Changing a nanobody against ribosomal protein uL29

The binder covers a helical surface of the bacterial large ribosomal subunit protein uL29, where leucines, isoleucines and alanines lie among glutamines and charged side chains. The structures and binding effects described here are all predictions, made by evaluating computer-built interfaces, and none is a measurement.

The target sequence is: MKATELTELSQEELAQKLEDLRQELFNLKFQHSTGQLENPMRVKQTKKDIARVLTFINQRQAQAL

The starting nanobody sequence is: EVQLVESGGGLVKPGGSLRLSCAASGFNIFFFETAWFRQAPGKEREFVSKISPRGNTEYADSVKGRFTISRDNAKNSLYLQMNSLRAEDTAVYYCARNDVFGFGDEWIWGQGTLVTVSS

Modelled complex:
Amino acid sequence: MKATELTELSQEELAQKLEDLRQELFNLKFQHSTGQLENPMRVKQTKKDIARVLTFINQRQAQAL
Amino acid sequence: EVQLVESGGGLVKPGGSLRLSCAASGFNIFFFETAWFRQAPGKEREFVSKISPRGNTEYADSVKGRFTISRDNAKNSLYLQMNSLRAEDTAVYYCARNDVFGFGDEWIWGQGTLVTVSS
């Protein structure tokens, strides 16, 4: 996911994006724990996406101050 | 640094009211599920209430109708209004933020504030 994809999102859309990613991470971790996940890189990629969204939120808030 | 600092605990008589506050720093409360838990002496920490990023609230059955969770995004703060307090409400109350990298039941905790309900 690229930072430019996030710049168009409202505060509410960013919150929804974060919630969707968290739910995806939960589902992937569950699949992994039950032996149903063949590609563990999906877990890592989703964690990276969450971290990028959090960083963007923090940067936007710091600039508004 | 993510920090949660609770305040407003104290001694109150049964039937009384108390408002707890939790000042959040290091994150924007708007984007996270946040909650209150409590731990009575000799017992496990138990869920009291939570509020989602969209503002949906949930309450433990034992506190429904008496406690109200709220937040003030401008002050980056979470609150618990406790009415009709009972002796069984005596506990250390913890403010918490959901750990977005966990299994959905993992939390980042504050230090707690003591509430004592006694005659």
């Amino acid at each position: 996911m690229k930072a430019t994809e996030l710049t168009e999102l409202s505060q509410e859309e960013l919150a929804q994006k974060l919630e969707d990613l968290r739910q995806e991470l939960f589902n992937l971790k569950f699949q992994h724990s039950t032996g149903q996940l063949e590609n563990p890189m999906r877990v890592k990629q989703t964690k990276k996406d969450i971290a990028r969204v959090l960083t963007f939120i923090n940067q936007r808030q710091a600039q508004a101050l | 640094e993510v920090q949660l600092v609770e305040s407003g605990g104290g001694l109150v008589k049964p039937g009384g009211s108390l408002r707890l506050s939790c000042a959040a720093s290091g994150f924007n409360i708007f984007f996270f599920e946040t909650a209150w838990f409590r731990q009575a002496p000799g017992k496990e920490r138990e869920f009291v209430s939570k509020i989602s990023p969209r503002g949906n609230t949930e309450y433990a059955d034992s506190v429904k109708g008496r406690f109200t969770i709220s937040r003030d995004n401008a002050k980056n703060s979470l609150y618990l209004q406790m009415n009709s307090l009972r002796a069984e409400d005596t506990a250390v109350y913890y403010c918490a933020r959901n750990d977005v990298f966990g299994f959905g039941d993992e939390w980042i905790w504050g230090q707690g504030t003591l509430v004592t309900v006694s005659s």

Residues are numbered sequentially along each chain, without an antibody numbering scheme. Every change is in the binder, and each candidate is compared with the parent sequence, meaning the best design so far.

What happens with F30N and F31Y in the CDR1 loop, where F30 touches target Q11 and F31 lies against Q11, L14, A15 and I57? The candidate is a poorer predicted binder. It has no reliable placement on the target; losing a ring at position 30 may be costly, but the two changes cannot be separated.

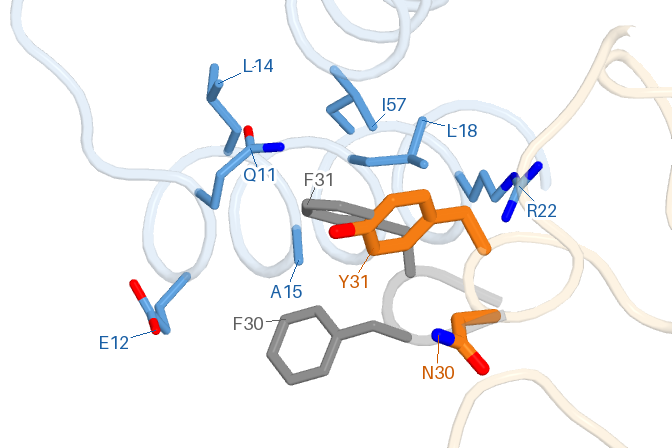
F30N and F31Y near target Q11, L14, A15 and I57, with old side chains gray, new ones orange and target residues blue. In every panel, a dashed line is a polar contact in that particular model; the text goes by what most predictions agree on, which may be fewer bonds.

What if F32G removes a ring that touches target L54, while R54Y in CDR2 replaces an arginine hydrogen-bonded to target Q16? This gives a far poorer predicted binder, whose position is uncertain. Lost contacts or glycine's flexibility could be responsible.

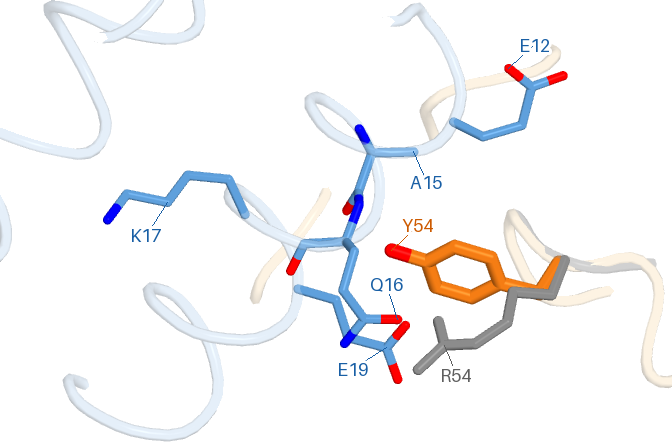
R54Y, laid onto the parent's pose, near target Q16 and E19.

In CDR3, F101 touches target K47, I50 and L54 and makes a backbone hydrogen bond with K29. How does F101I fare? It is a poorer predicted binder, with no dependable docking arrangement. A shorter, branched side chain may not cover the surface that the ring does.

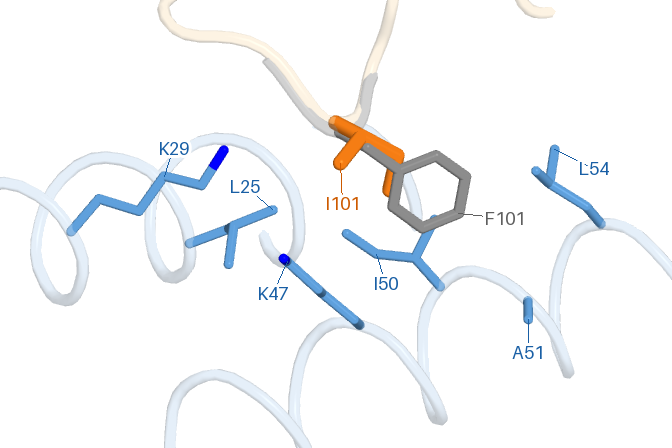
F101I beside target K29, K47, I50 and L54.

What comes of pairing F31Y, at the ring over target Q11, L14, A15 and I57, with E33S, at a residue with no lasting target contact? The result is a better predicted binder, and both changes enter the parent sequence. Y31 meets target L14, A15, L18 and I57 and makes a backbone hydrogen bond with R22. Elsewhere, binder R54 reaches target E19, binder V100 gains target L54 and a backbone hydrogen bond with R22, and binder F101 loses its bond with target K29. The loops seem to settle differently, though either change could be the cause.

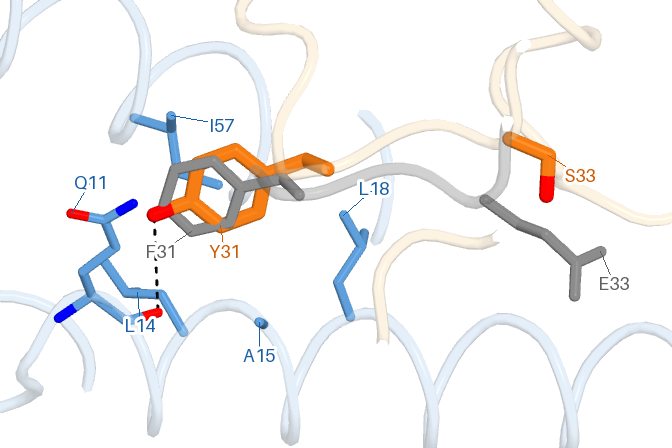
F31Y and E33S, with target L14, A15, L18 and I57.

Binder R54 now rests against target E19 and forms a salt bridge with it. What does R54N do? It makes a poorer predicted binder. Although binder Y31 picks up target Q11, N54 holds no contact, probably because asparagine lacks arginine's reach and positive charge.

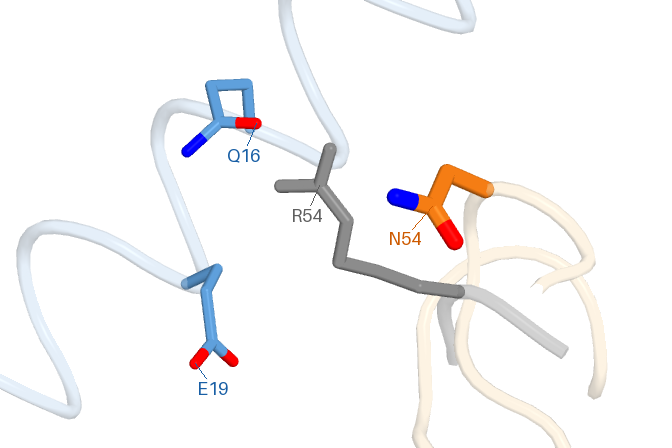
R54N near target Q16 and E19.

How about V100M, where valine touches target L54 and has a backbone hydrogen bond with R22? This candidate is a better predicted binder and becomes the parent sequence. M100 keeps both interactions and adds target A51, suggesting that its longer, flexible side chain covers more nonpolar surface.

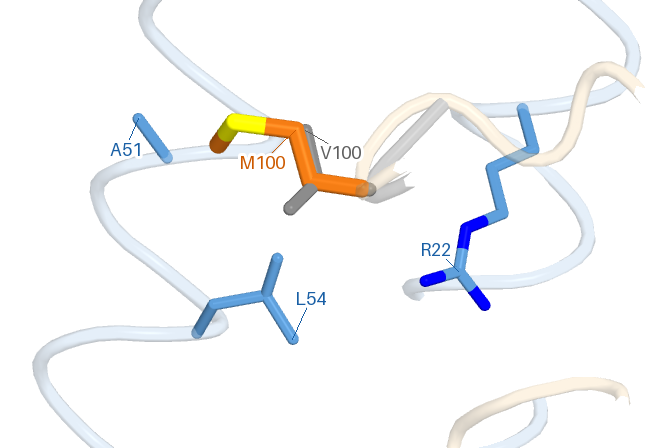
V100M beside target R22, A51 and L54.

Binder P53 has no persistent target contact, while F103 lies against target L25, F26 and K29. What follows from P53A with F103L? Predicted binding is about the same, so neither is kept. A53 gains no contact, and L103 touches the same residues as the ring did.

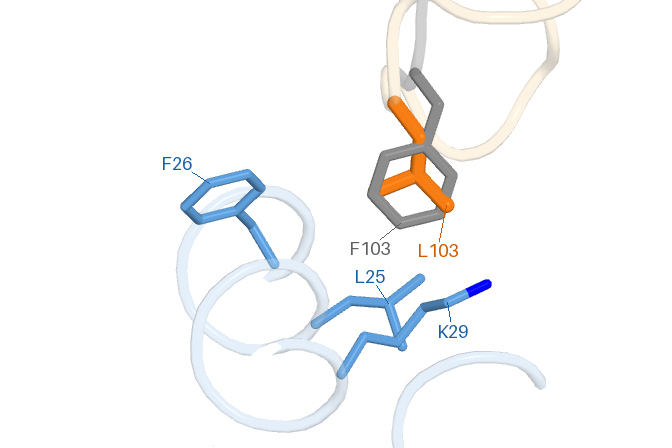
F103L, from the candidate with P53A, beside target L25, F26 and K29.

And F103L alone, on that patch of target L25, F26 and K29? It is a comparable predicted binder, and the parent sequence stays. The contacts persist, so this position apparently does not need an aromatic ring.

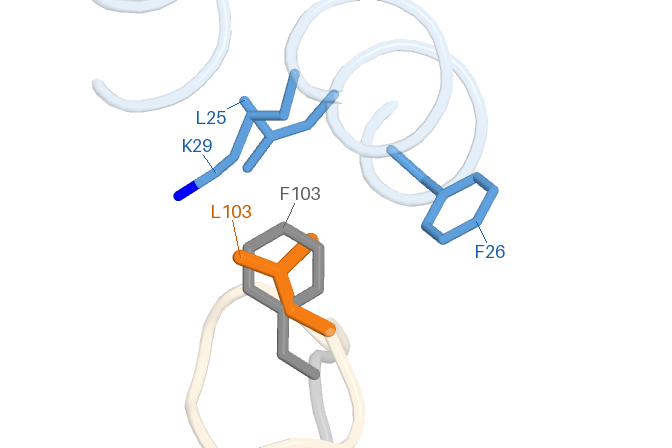
F103L beside target L25, F26 and K29.

What of F30L with F101W, when F30 touches target Q11 and A15 and F101 now touches target L25, K47 and I50? The pair yields a poorer predicted binder. L30 retains only Q11, while W101 keeps its neighbors. The lost A15 contact or tryptophan's bulk might explain the drop.

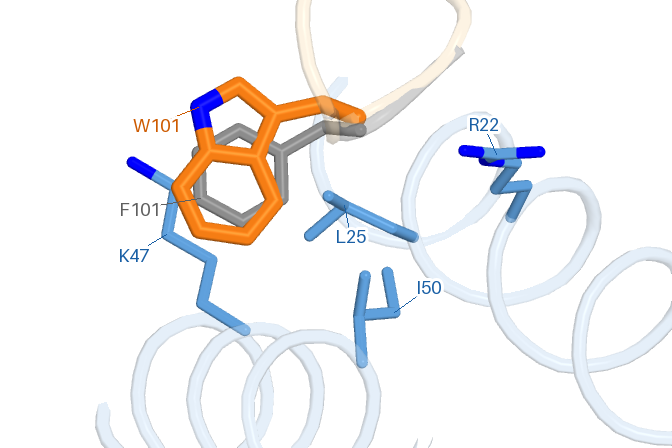
F101W near target L25, K47 and I50.

Binder Y31 covers target L14, A15, L18 and I57 and bonds with R22, whereas binder S33 has no regular partner. Where do Y31F and S33R lead? They lead to a poorer predicted binder. F31 keeps those interactions and adds target Q11, and R33 finds no partner, so the contacts do not explain the result.

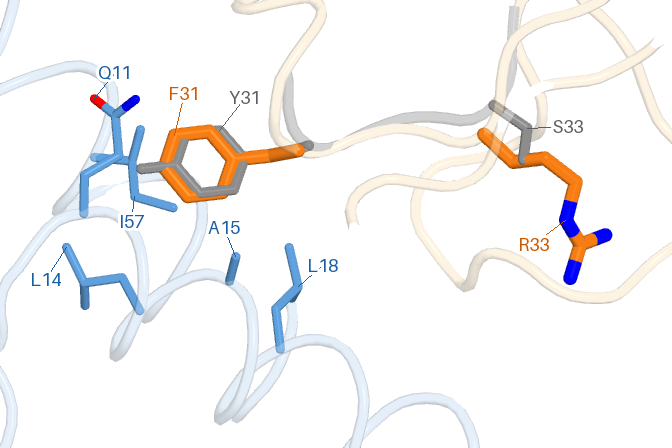
Y31F and S33R, with target Q11, L14, A15, L18 and I57.

What if F32Y adds a hydroxyl beside target L54, and F101R replaces the ring against target L25, K47 and I50? The candidate is a far poorer predicted binder and cannot be placed with confidence. A positive charge near K47 and nonpolar side chains is plausibly unfavorable, though F32Y may contribute.

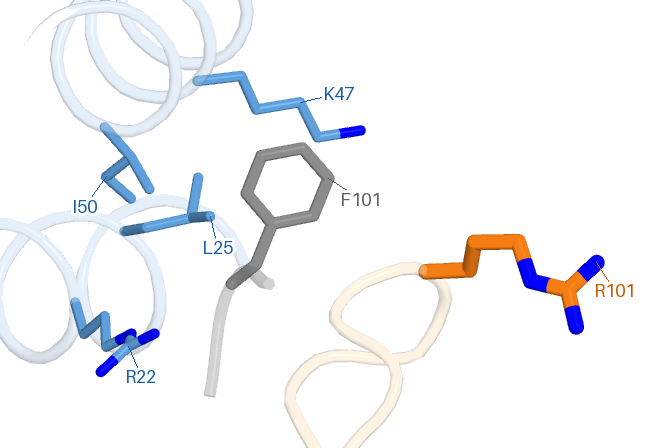
F101R, laid onto the parent's pose, near target R22, L25, K47 and I50.

How do F30T and M100W fare, given that F30 meets target Q11 and A15, and M100 meets target A51 and L54 and bonds with R22? They produce a far poorer predicted binder, with no clear binding geometry. Tryptophan may crowd the space that methionine fits, and threonine may cover too little.

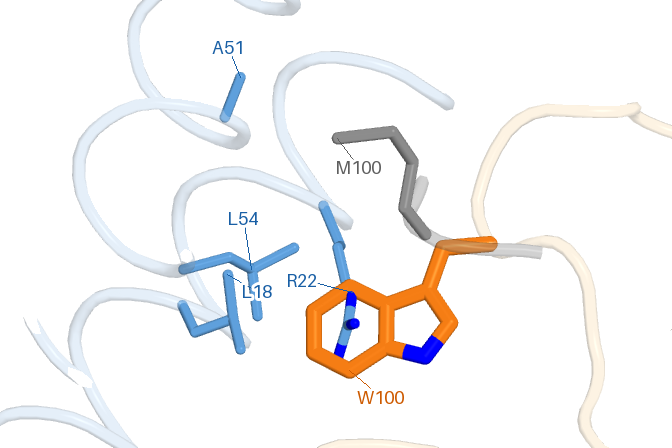
M100W, laid onto the parent's pose, near target R22, A51 and L54.

What happens when N98D, at a CDR3 residue without stable target contact, accompanies F103L on target L25, F26 and K29? This is a better predicted binder, and both changes are carried forward. D98 gains no contact and L103 keeps the same neighbors. Since F103L alone makes little difference, N98D probably matters, by itself or in combination. The contacts do not show why; its negative charge might shape the loop or complement the target's basic residues.

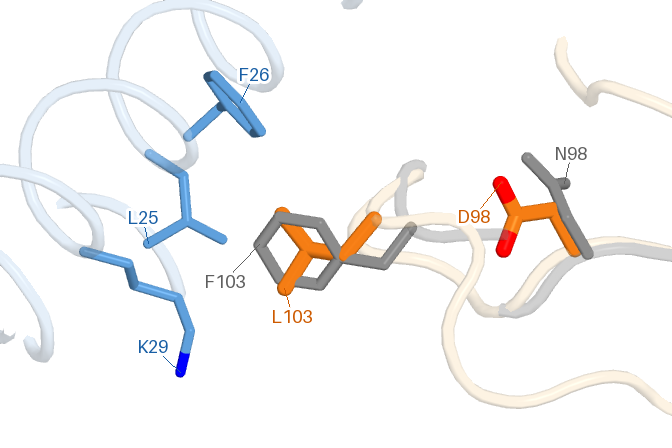
N98D and F103L, with target L25, F26 and K29.

What about Y31I with L103I? Y31 spans target L14, A15, L18 and I57 and bonds with R22, while L103 touches target L25, F26 and K29. The outcome is a far poorer predicted binder. I103 keeps its contacts, but I31 retains only I57 and the R22 bond, and binder F30 lets go of target Q11 and A15. These losses suggest trouble in CDR1, although neither change is isolated.

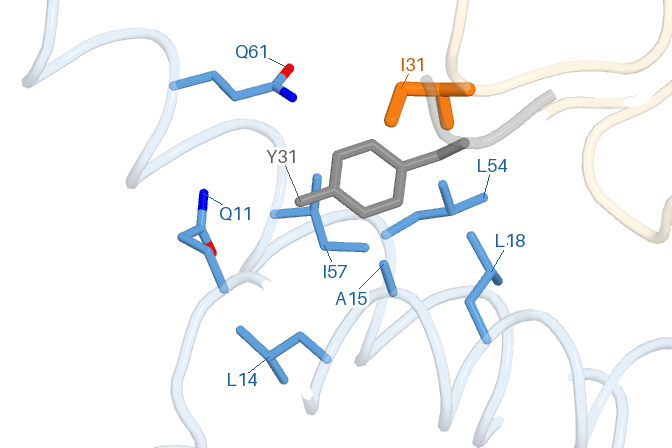
Y31I near target Q11, L14, A15, L18 and I57.

How does Y31F alone affect the ring over target L14, A15, L18 and I57? Predicted binding is similar, and Y31 stays. F31 preserves those contacts and the backbone bond with R22, and adds target Q11. The hydroxyl appears dispensable, which points to S33R as the likely problem in the earlier pair.

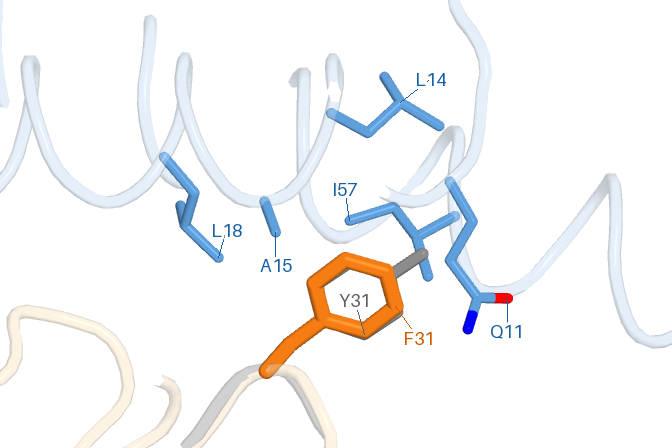
Y31F beside target Q11, L14, A15, L18 and I57.

What does L103M do where leucine meets target L25, F26 and K29? It gives a roughly equivalent predicted binder and is not adopted. Methionine reaches the same residues, consistent with a patch that accepts several hydrophobic shapes.

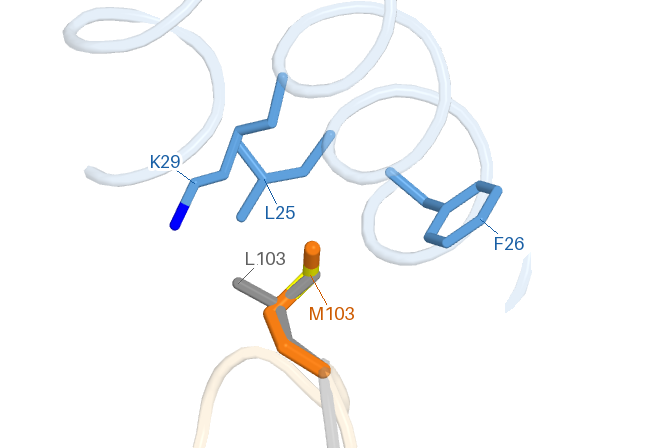
L103M beside target L25, F26 and K29.

Binder M100 touches target A51 and L54 and bonds with R22, and binder F101 touches target L25, K47 and I50. What comes of M100N with F101Y? Predicted binding is about level, so the parent sequence remains. N100 loses only A51, Y101 keeps the ring's contacts, and binder L103 loses target L25. Both changes may be tolerated, or one may offset the other.

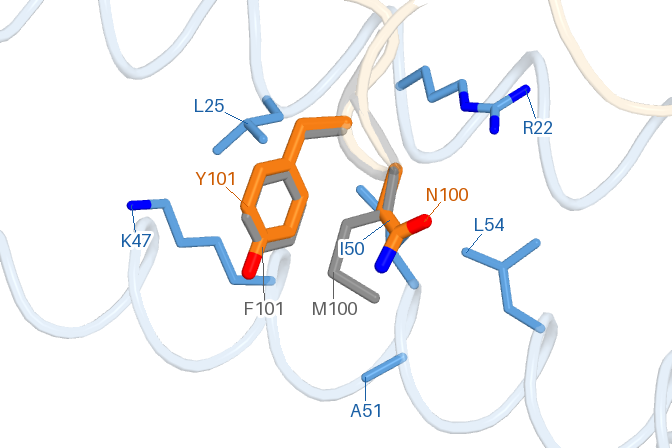
M100N and F101Y near target R22, L25, K47, I50, A51 and L54.

What if Y31L replaces the ring on target L14, A15, L18 and I57, and F101E the ring on target L25, K47 and I50? A far poorer predicted binder results, without a trustworthy placement. Glutamate could in principle pair with K47, but that probably cannot repay the loss of broad nonpolar contact.

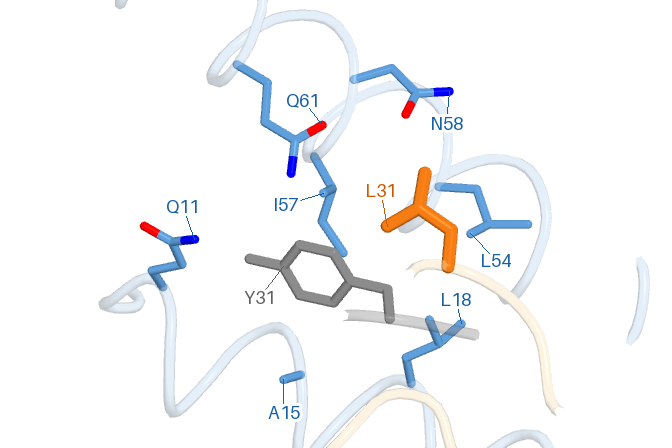
Y31L near target A15, L18, L54 and I57.

How do Y31A and F32L fare, replacing that same tyrosine and the phenylalanine against target L54? This candidate is a far poorer predicted binder. No convincing complex emerges, perhaps because the smaller side chains leave the target's hydrophobic surface poorly covered.

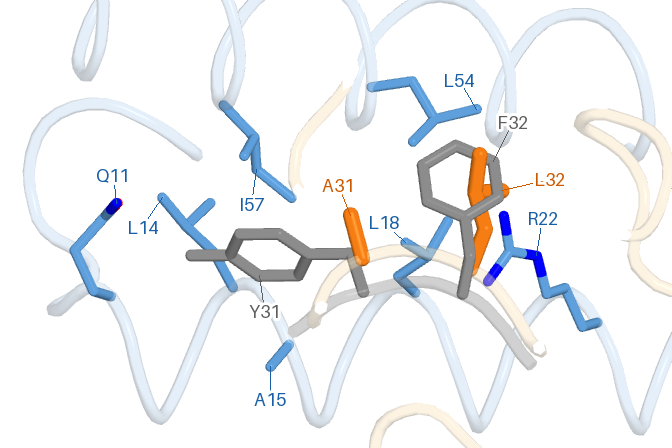
Y31A and F32L near target L14, A15, L18, L54 and I57.

The best design overall carries F31Y, E33S, N98D, V100M and F103L. It is a far better predicted binder than the starting nanobody, and its interface is modelled with moderate confidence.

Its sequence is: EVQLVESGGGLVKPGGSLRLSCAASGFNIFYFSTAWFRQAPGKEREFVSKISPRGNTEYADSVKGRFTISRDNAKNSLYLQMNSLRAEDTAVYYCARDDMFGLGDEWIWGQGTLVTVSS

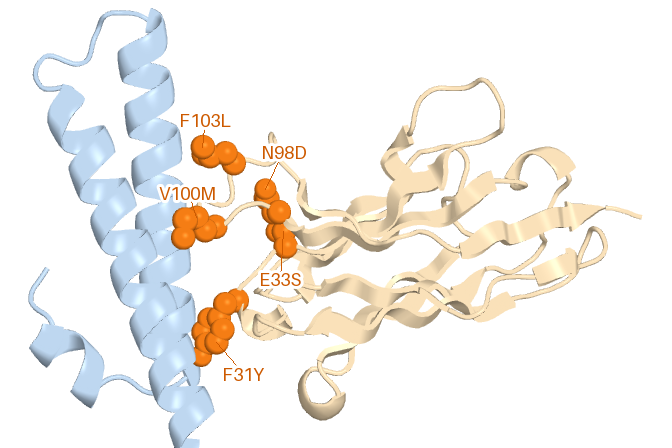
The final complex, with the target pale blue, the binder pale orange and side chains that differ from the start as orange spheres.

For this target, the predictions favor hydrophobic coverage from CDR1 and CDR3, supported by polar contacts. In CDR1, that means tyrosine or phenylalanine at position 31 over target L14, A15, L18 and I57. It is flanked by F30 on target Q11 and A15 and F32 on target L54, though those two are only ever changed in pairs. Binder R54 is favored for its salt bridge with target E19, and binder N28, never varied, hydrogen-bonds to target Q61.

In CDR3, the predictions favor methionine over valine at position 100, against target A51 and L54, and phenylalanine at 101, against target L25, K47 and I50; N100 with Y101 does about as well. Position 103 accepts phenylalanine, leucine or methionine. Binder S33 and D98 accompany predicted gains without steady target contact, so such positions deserve attention too. The choices to avoid are those found in poorer predicted binders, often as one of a pair: nonaromatic residues at 30, 31, 32 or 101, tyrosine at 32, tryptophan at 100 or 101, arginine at 33, and loss of the arginine at 54.